# Reshaping a minibinder against cyanobacterial YbeY

Target, endoribonuclease YbeY from Cyanophyceae: MDPLADVYSGESDSPLSKLAAMPSSPEFDVVVETRHAQARMIAEEDWPTWFQRWATMVDLPPSPLGAYELSLTLTDDREIAELNGTYRQMDRPTDVLSFAALEDATPLAPELLETEPLYLGDIIISLDTAQRQADAAGHSLAWETVWLASHGFLHLLGWDHPDEEQLTAMLAKQDDLLQVIGWVSADRQG

Starting binder, 64 residues: DDLDDYRDVELEFSDGDTQLIRVERNGRVYPINRANFTPEQLEEFKRQRREIAYKYYQNWNVRP

Modelled complex:
Amino acid sequence: MDPLADVYSGESDSPLSKLAAMPSSPEFDVVVETRHAQARMIAEEDWPTWFQRWATMVDLPPSPLGAYELSLTLTDDREIAELNGTYRQMDRPTDVLSFAALEDATPLAPELLETEPLYLGDIIISLDTAQRQADAAGHSLAWETVWLASHGFLHLLGWDHPDEEQLTAMLAKQDDLLQVIGWVSADRQG
Amino acid sequence: DDLDDYRDVELEFSDGDTQLIRVERNGRVYPINRANFTPEQLEEFKRQRREIAYKYYQNWNVRP
Repeated sequence: MDPLADVYSGESDSPLSKLAAMPSSPEFDVVVETRHAQARMIAEEDWPTWFQRWATMVDLPPSPLGAYELSLTLTDDREIAELNGTYRQMDRPTDVLSFAALEDATPLAPELLETEPLYLGDIIISLDTAQRQADAAGHSLAWETVWLASHGFLHLLGWDHPDEEQLTAMLAKQDDLLQVIGWVSADRQG
Repeated sequence: DDLDDYRDVELEFSDGDTQLIRVERNGRVYPINRANFTPEQLEEFKRQRREIAYKYYQNWNVRP
């Protein structure tokens, strides 16, 4: 009679196998293009982490893979003014431009989405303009850049601010987005 | 409606190869068969997605 013989059991009783069964969350691939010397103020690996956190706080369009992609370009006034002129007929810099794919209720190539992440679009930020705005507001360039990225992200998801009520809602959402990744007022960030 | 929902086109890369891509009317652009792309071709494709979309369809939402 062996009282210890009954403790050994099947393969799925391992505590490590239980830890691997986590709820699925959206996967984000962020293609970062750094075309400005100050872009190094933020580590490139932080961006996909932050967009993944933000993704838990917003409504995303359907993706069969549960995977998404966007591009983030950190550039200067010269490049963004050229883009603003080309795409908006405004020959001047701006702080951020967002290029959202059109929202279409009808899938155009659903079989490709079984093997491709859903592409959301492109966010372009001028760090020259962001620096001037950060200086005027009294907070860091890094804070301003993260704020502008959150603004561009909401635009990629179809948010807009044509009236005061929608602007207030968008700004409140951006506050929540910054807070979840630990970015608060510039006084605390420093 | 005269417009196709998408076009399949050849994209030429800096290495001289071409690959098939799909350009959708909604502004999305995808490789037809990702396995045919080298890693360098895939990066080159990703960097020019916006310009490719606008070449064929100019229906992006562009917002400040």

The site included the target's strand residues Ser98 and Phe99, the nearby Tyr87, Arg88 and His155, and a long loop bearing Leu108, Leu112 and Glu116. Acidic target residues such as Asp29, Glu69 and Asp160 offered partners for salt bridges. The starting binder met this surface with a strand pair, a helix and its C-terminal tail.

All structures and binding outcomes here came from computer prediction, and none was measured experimentally. Every swap was in the binder, and each mutant was compared with the running best, initially the starting design.

## 1. p.Asn26Glu, p.Pro31Lys and p.Glu51Leu

Binder Asn26 shared a backbone hydrogen bond with target Leu102, Pro31 rested on target Glu116, and Glu51 had no lasting contact. The mutant was predicted to bind far worse. It could not be placed reliably on the target, and the loss could not be assigned to any one swap.

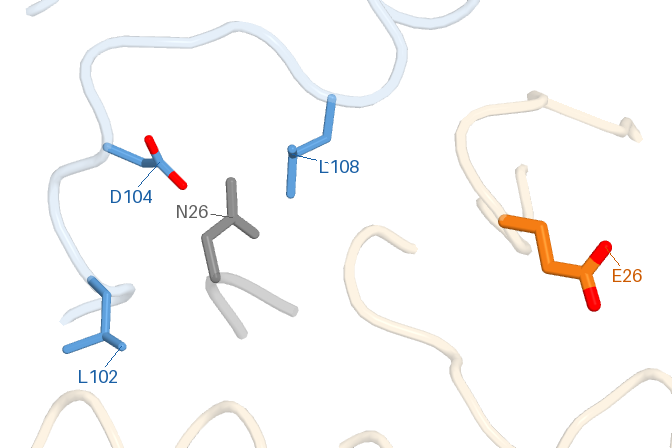
Binder p.Asn26Glu with target Leu102, Asp104 and Leu108; close-ups show the old side chain in gray, the new in orange and target residues in blue. In every panel, a dashed line is a polar contact in that particular model; a bond that most other predictions lack is treated as absent in the text.

## 2. p.Arg50Tyr

In the binder's helix, Arg50 lay against target Phe99 and formed a salt bridge with target Asp122. Predicted binding was about the same, so the swap was not kept. The binder adopted a different pose, with Tyr50 against target Thr168, Leu171 and Ala172 and hydrogen bonded to Asp175. The tie therefore did not show that tyrosine could do arginine's original job.

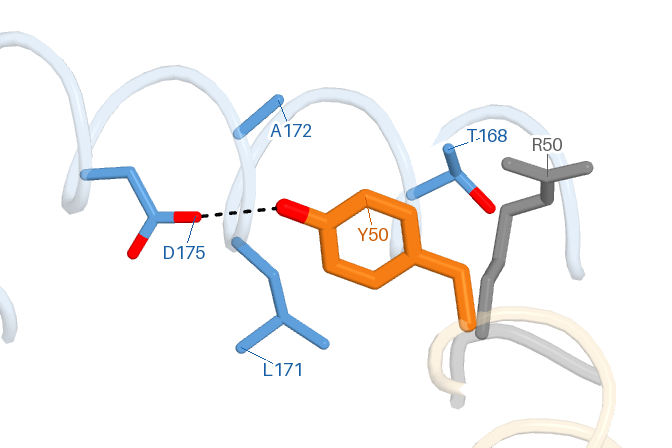
Binder p.Arg50Tyr with target Thr168, Leu171, Ala172 and Asp175.

## 3. p.Glu24Gln and p.Arg47Leu

Binder strand residue Glu24 touched target Leu108 and hydrogen bonded to the backbone of Ala109, while the binder's helical Arg47 paired with target Glu33. This mutant was predicted to bind worse. No dependable pose emerged. Leucine could not preserve the salt bridge, a possible cause, though neither swap was tested alone.

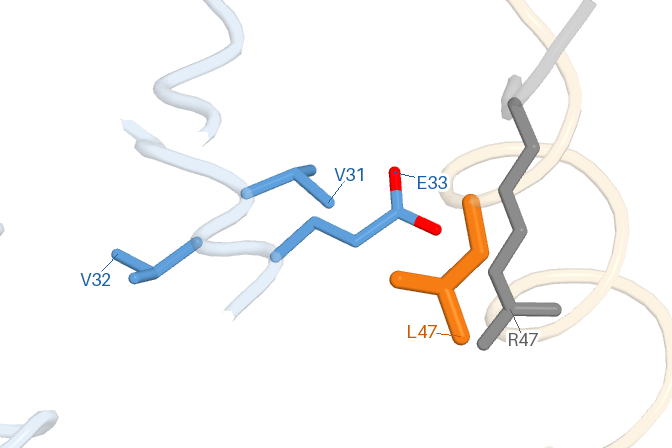
Binder p.Arg47Leu with target Val31, Val32 and Glu33.

## 4. p.Pro31His

Pro31, in the binder's third strand, sat against target Glu116. With histidine there, the design was predicted to bind far worse. Its placement became uncertain. This lone swap showed that the position mattered, perhaps because proline's ring both restrained the backbone and provided a compact contact surface.

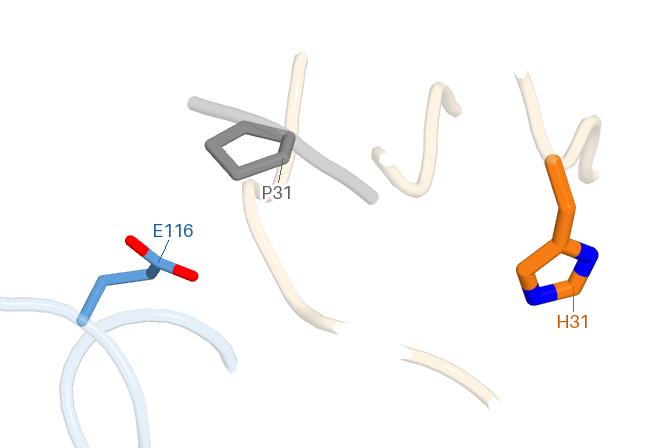
Binder p.Pro31His with target Glu116.

## 5. p.Pro31Lys and p.Arg49Tyr

Binder Pro31 contacted target Glu116, and binder Arg49 reached from the helix to pair with target Glu69 and lean on Tyr119. Far worse binding was predicted, with no trustworthy pose. Offering lysine to an acidic neighbor evidently did not make up for removing both the proline and a salt bridge.

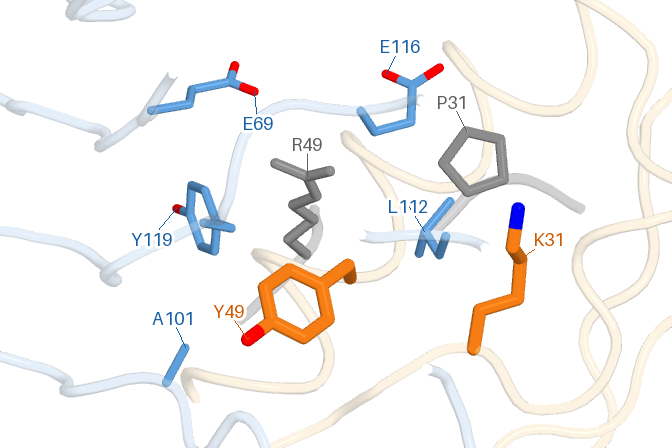
Binder p.Arg49Tyr and p.Pro31Lys with target Glu69, Glu116 and Tyr119.

## 6. p.Asp5Ser and p.Arg22Ile

Binder loop residue Asp5 touched target Leu108; binder strand residue Arg22 formed a salt bridge with target Glu111 and lay on Leu112. The pair of swaps was predicted to bind far worse. The complex was too uncertain to interpret, although the shorter, uncharged side chains may have loosened the hold on the target's long loop.

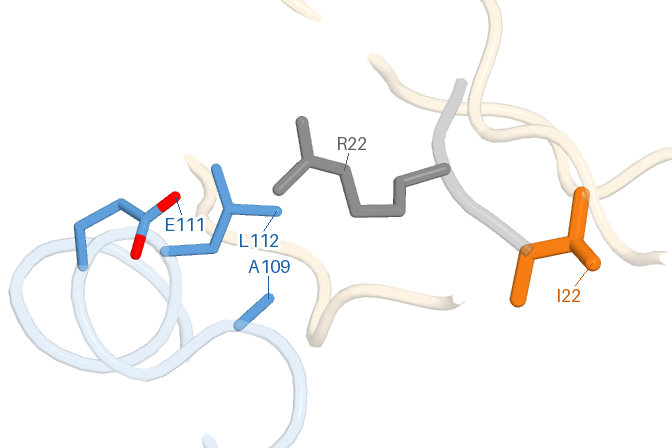
Binder p.Arg22Ile with target Ala109, Glu111 and Leu112.

## 7. p.Pro31Ala and p.Arg34Lys

Binder Pro31 and Arg34 both engaged target Glu116, through packing and a salt bridge respectively. The prediction was for worse binding, without a settled pose. A small residue at 31 and a retained positive charge at 34 were not enough, suggesting that proline's rigidity or arginine's broad charged head mattered.

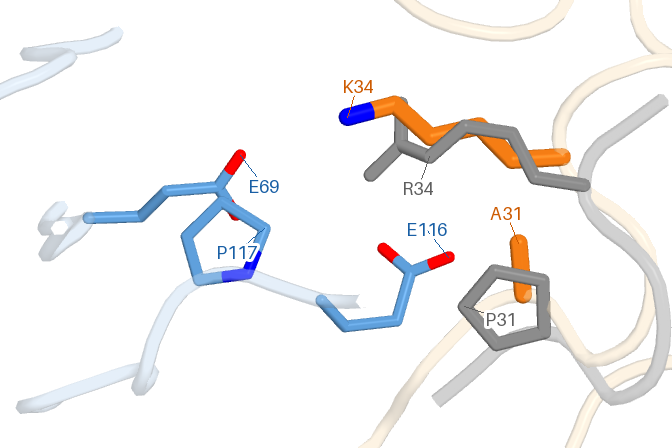
Binder p.Arg34Lys and p.Pro31Ala with target Glu69, Glu116 and Pro117.

## 8. p.Arg63Glu and p.Pro64Leu

In the binder's tail, Arg63 bonded backbone to backbone with target Ser98, touched His155 and formed a salt bridge with Asp160. Binder Pro64 lay on target Arg88, its backbone hydrogen bonded to His155. The mutant was predicted to bind worse and had no reliable pose. Turning the attraction to target Asp160 into repulsion was a plausible cause, though leucine may have contributed.

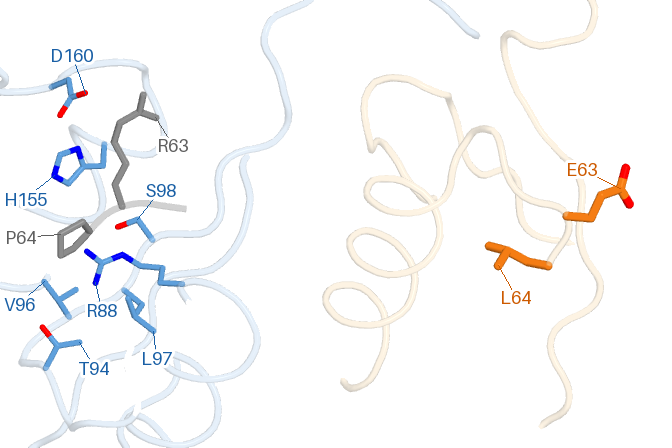
Binder p.Arg63Glu and p.Pro64Leu with target Arg88, Ser98, His155 and Asp160.

## 9. p.Glu24Arg, p.Pro31Glu and p.Pro64Asp

Binder Glu24 contacted target Leu108 and Ala109, Pro31 met target Glu116, and Pro64 met target Arg88 and His155. Together these swaps were predicted to bind far worse. No convincing arrangement was found. An acid facing target Glu116 could have been repelled, but proline was also lost and charge changed at two other positions.

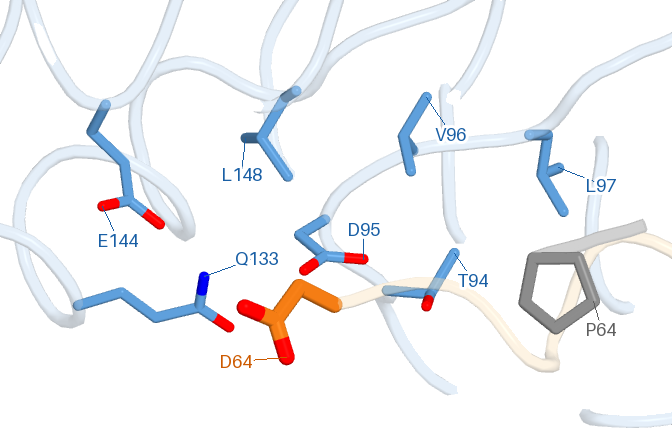
Binder p.Pro64Asp with target Thr94, Asp95, Val96 and Leu97.

## 10. p.Asn26Ser, p.Asn61Lys and p.Val62Pro

Binder Asn26 and Asn61 made backbone hydrogen bonds with target Leu102 and Ala100 respectively, and binder Val62 nestled against target Tyr87, Arg88 and Phe99. Predicted binding became far worse, and the pose was unresolved. Proline at 62 may have distorted a tail that relied on backbone bonds on either side, although it was not tested separately.

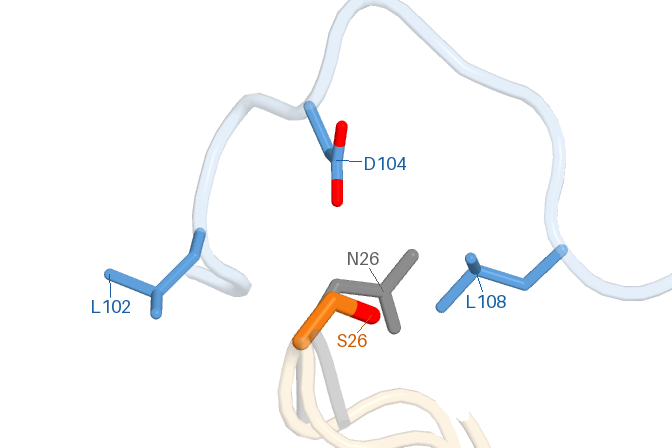
Binder p.Asn26Ser with target Leu102, Asp104 and Leu108.

## 11. p.Arg22Glu, p.Asn26His and p.Arg34Glu

Binder Arg22 and Arg34 formed salt bridges with target Glu111 and Glu116 respectively, while Asn26 bonded to the backbone of target Leu102. This combination was predicted to bind worse. It could not be positioned with confidence, possibly because the charge reversals set acids against an already acidic loop.

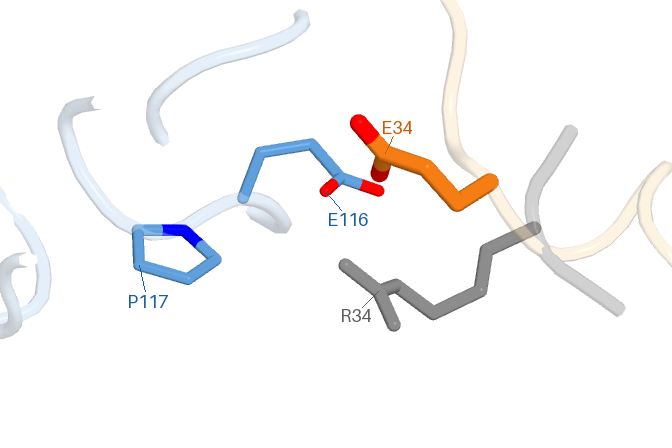
Binder p.Arg34Glu with target Glu116 and Pro117.

## 12. p.Tyr54Phe and p.Pro64Val

The binder's helical Tyr54 rested on target Tyr87, and its terminal Pro64 contacted target Arg88 and His155. The mutant was predicted to bind better and became the running best.

Phe54 now touched target Phe99 as well as Tyr87. Val64 stayed against target Arg88, and its backbone hydrogen bonded to His151, His155 and His161. Elsewhere, binder Arg50 gained a salt bridge with target Glu79, and binder Trp60 reached target Tyr87. Dropping the hydroxyl may have suited the aromatic patch, and removing proline may have freed the terminus, but the credit could not be divided.

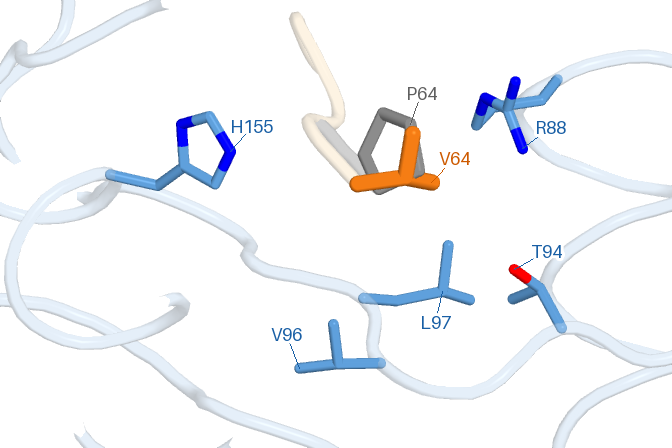
Binder p.Pro64Val with target Arg88, Val96, Leu97 and His155.

## 13. p.Arg28Ala

Arg28, in the binder's third strand, lay on target Ala101. Trimming it gave a mutant predicted to bind better, and the swap was carried forward. Ala28 only grazed target Ala101 and Tyr119, so new contacts did not explain the gain. Removing a bulky charge that lacked a salt bridge partner may have eased the fit.

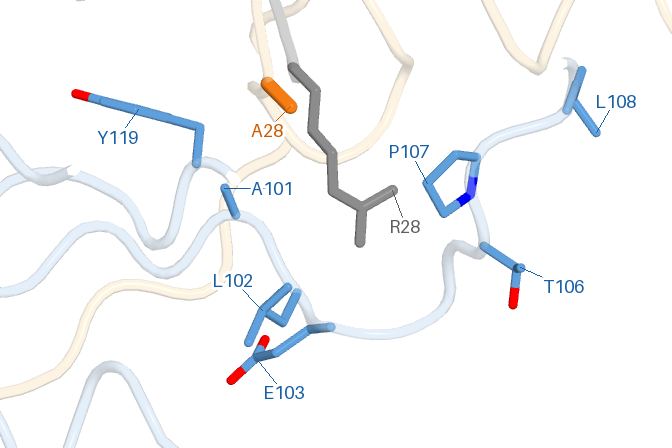
Binder p.Arg28Ala with target Ala101, Leu108 and Tyr119.

## 14. p.Val64Ala

Binder Val64 touched target Arg88, with backbone bonds to His151, His155 and His161. Predicted binding hardly changed, and valine stayed. Ala64 retained only the backbone bond to target His155, which suggested that valine's additional contacts were not essential.

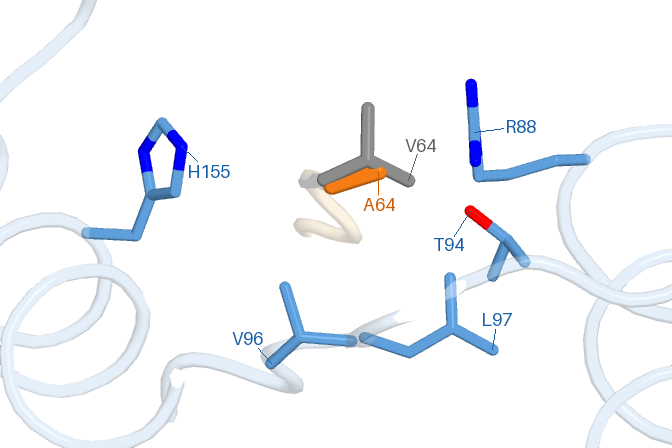
Binder p.Val64Ala with target Arg88, Val96 and His155.

## 15. p.Asn26Ser and p.Trp60Leu

In the running best, binder Asn26 touched target Ala101 and hydrogen bonded to its backbone, while binder Trp60 covered target Tyr87 and Phe99. Better binding was predicted, and both swaps were kept.

Ser26 preserved the hydrogen bond and touched target Leu108, Leu60 held the same aromatic partners, and binder Tyr6 gained contact with target Ala109. Smaller side chains apparently sufficed, though either swap could have driven the gain. Ser26 had also appeared in mutant 10, so that loss was no general verdict on serine.

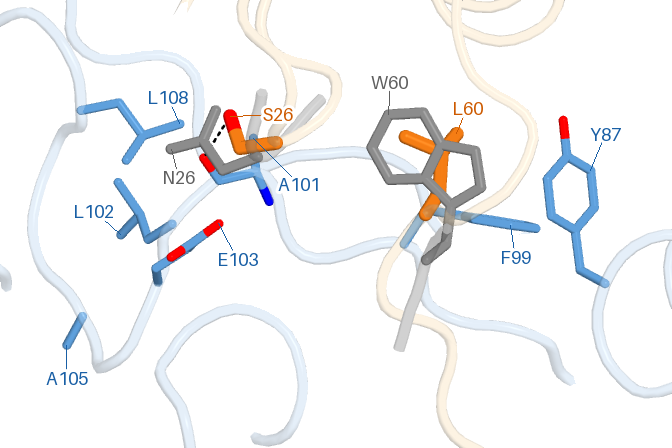
Binder p.Asn26Ser and p.Trp60Leu with target Tyr87, Phe99, Ala101 and Leu108.

## 16. p.Phe13Leu

Phe13, in the binder's first strand, made no consistent contact with the target. The mutant was predicted to bind about equally well and was not adopted. Leu13 also stayed off the interface, which probably explained the tolerance. A new salt bridge between binder Arg34 and target Glu69 brought no evident benefit.

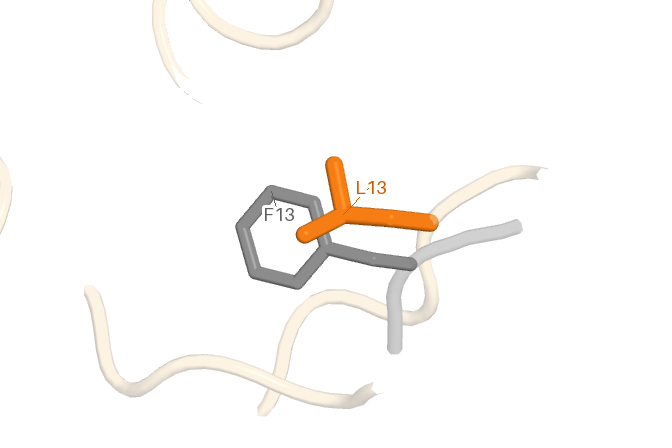
Binder p.Phe13Leu, with no target residue near enough to draw.

## 17. p.Asp17Ser, p.Glu24Tyr and p.Asn61Lys

Binder Asp17 had no regular target partner, Glu24 contacted target Leu108 and the backbone of Ala109, and Asn61 bonded to the backbone of target Ala100. This mutant was predicted to bind better and replaced the running best.

Tyr24 spread across target Thr106, Leu108 and Leu112 while keeping the bond to Ala109. Lys61 lay against target Glu103 in place of the earlier backbone bond, and Ser17 remained off the interface. Binder Asp5 and Arg50 gained contacts with target Thr106 and Thr73 respectively.

The gain came despite binder Arg22 losing target Glu111 and Leu112, binder Tyr6 losing target Ala109, and binder Glu51 approaching the like-charged target Glu79. An aromatic ring on the leucines and a more positive binder facing an acidic target were both plausible reasons, but neither was isolated.

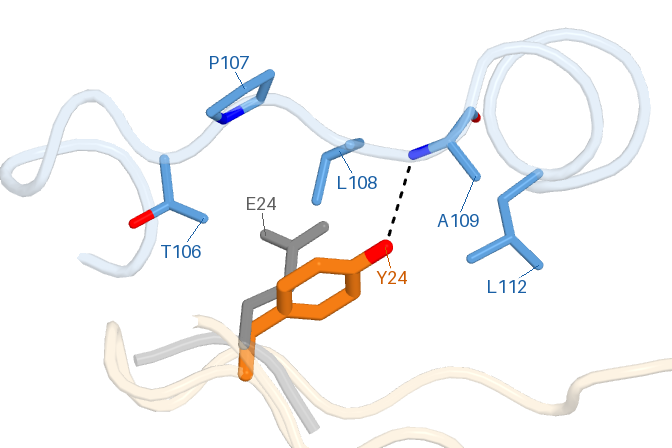
Binder p.Glu24Tyr with target Thr106, Leu108, Ala109 and Leu112.

## 18. p.Asp5Gln

Binder Asp5, in the N-terminal loop, touched target Thr106. The swap left predicted binding essentially unchanged and was not retained. Gln5 made the same contact, suggesting that it did not depend on a negative charge.

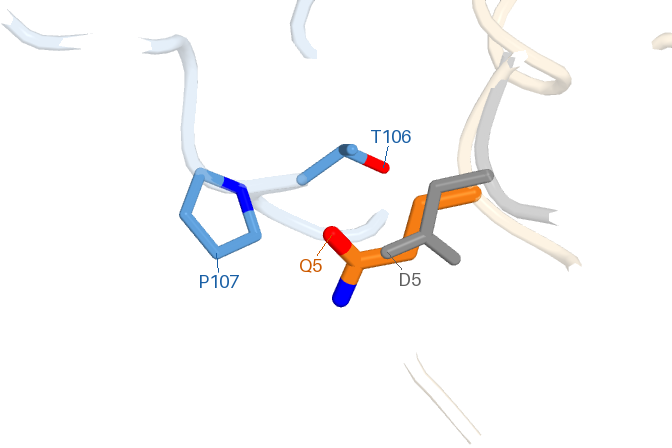
Binder p.Asp5Gln with target Thr106 and Pro107.

## The resulting design

Mutant 17 was the best overall. It was predicted to bind far better than the start, with a confidently modelled interface, and carried p.Asp17Ser, p.Glu24Tyr, p.Asn26Ser, p.Arg28Ala, p.Tyr54Phe, p.Trp60Leu, p.Asn61Lys and p.Pro64Val.

Final binder: DDLDDYRDVELEFSDGSTQLIRVYRSGAVYPINRANFTPEQLEEFKRQRREIAFKYYQNLKVRV

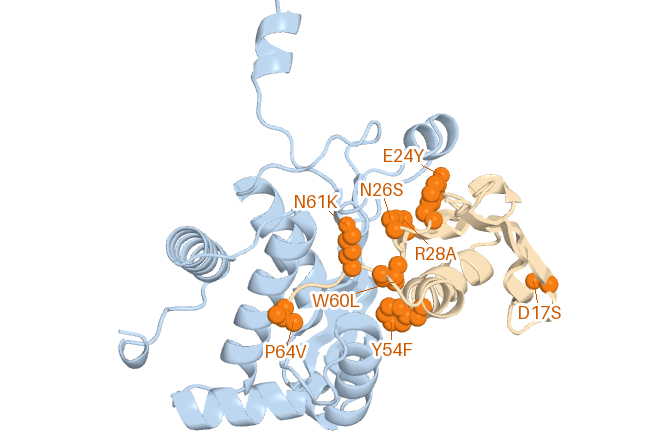
The whole final complex, with the target in pale blue, the binder in pale orange and side chains that differ from the start as orange spheres.

## What this target wants from a binder

The predictions favored nonpolar packing on two patches. Binder Phe54, Leu60 and Val62 covered target Tyr87 and Phe99, while binder Tyr24 and Tyr30 covered target Leu108 and Leu112. Nearby, the favored designs had a small hydrogen-bonding serine at binder position 26 and alanine in place of arginine at 28.

Around these patches, the modelled interface relied on positive side chains. Binder Arg34, Lys46 and Arg49 converged on target Glu69, with Arg34 also reaching target Glu116. Binder Arg25 paired with target Asp104, Arg50 with target Glu79, and Arg63 with target Glu103 and Asp160. The binder's tail also made backbone bonds to target Ser98 and His155, and either valine or alanine served at position 64.

The predictions favored keeping binder Pro31: every mutant lacking it fared worse, though only histidine was tried alone. They also argued against acids at binder positions 22, 34 and 63 and proline at 62, but those warnings came from combined swaps. Such swaps deserve separate trials, since binder Ser26 and Lys61 both appeared in a heavy predicted loss and still ended up in the best design.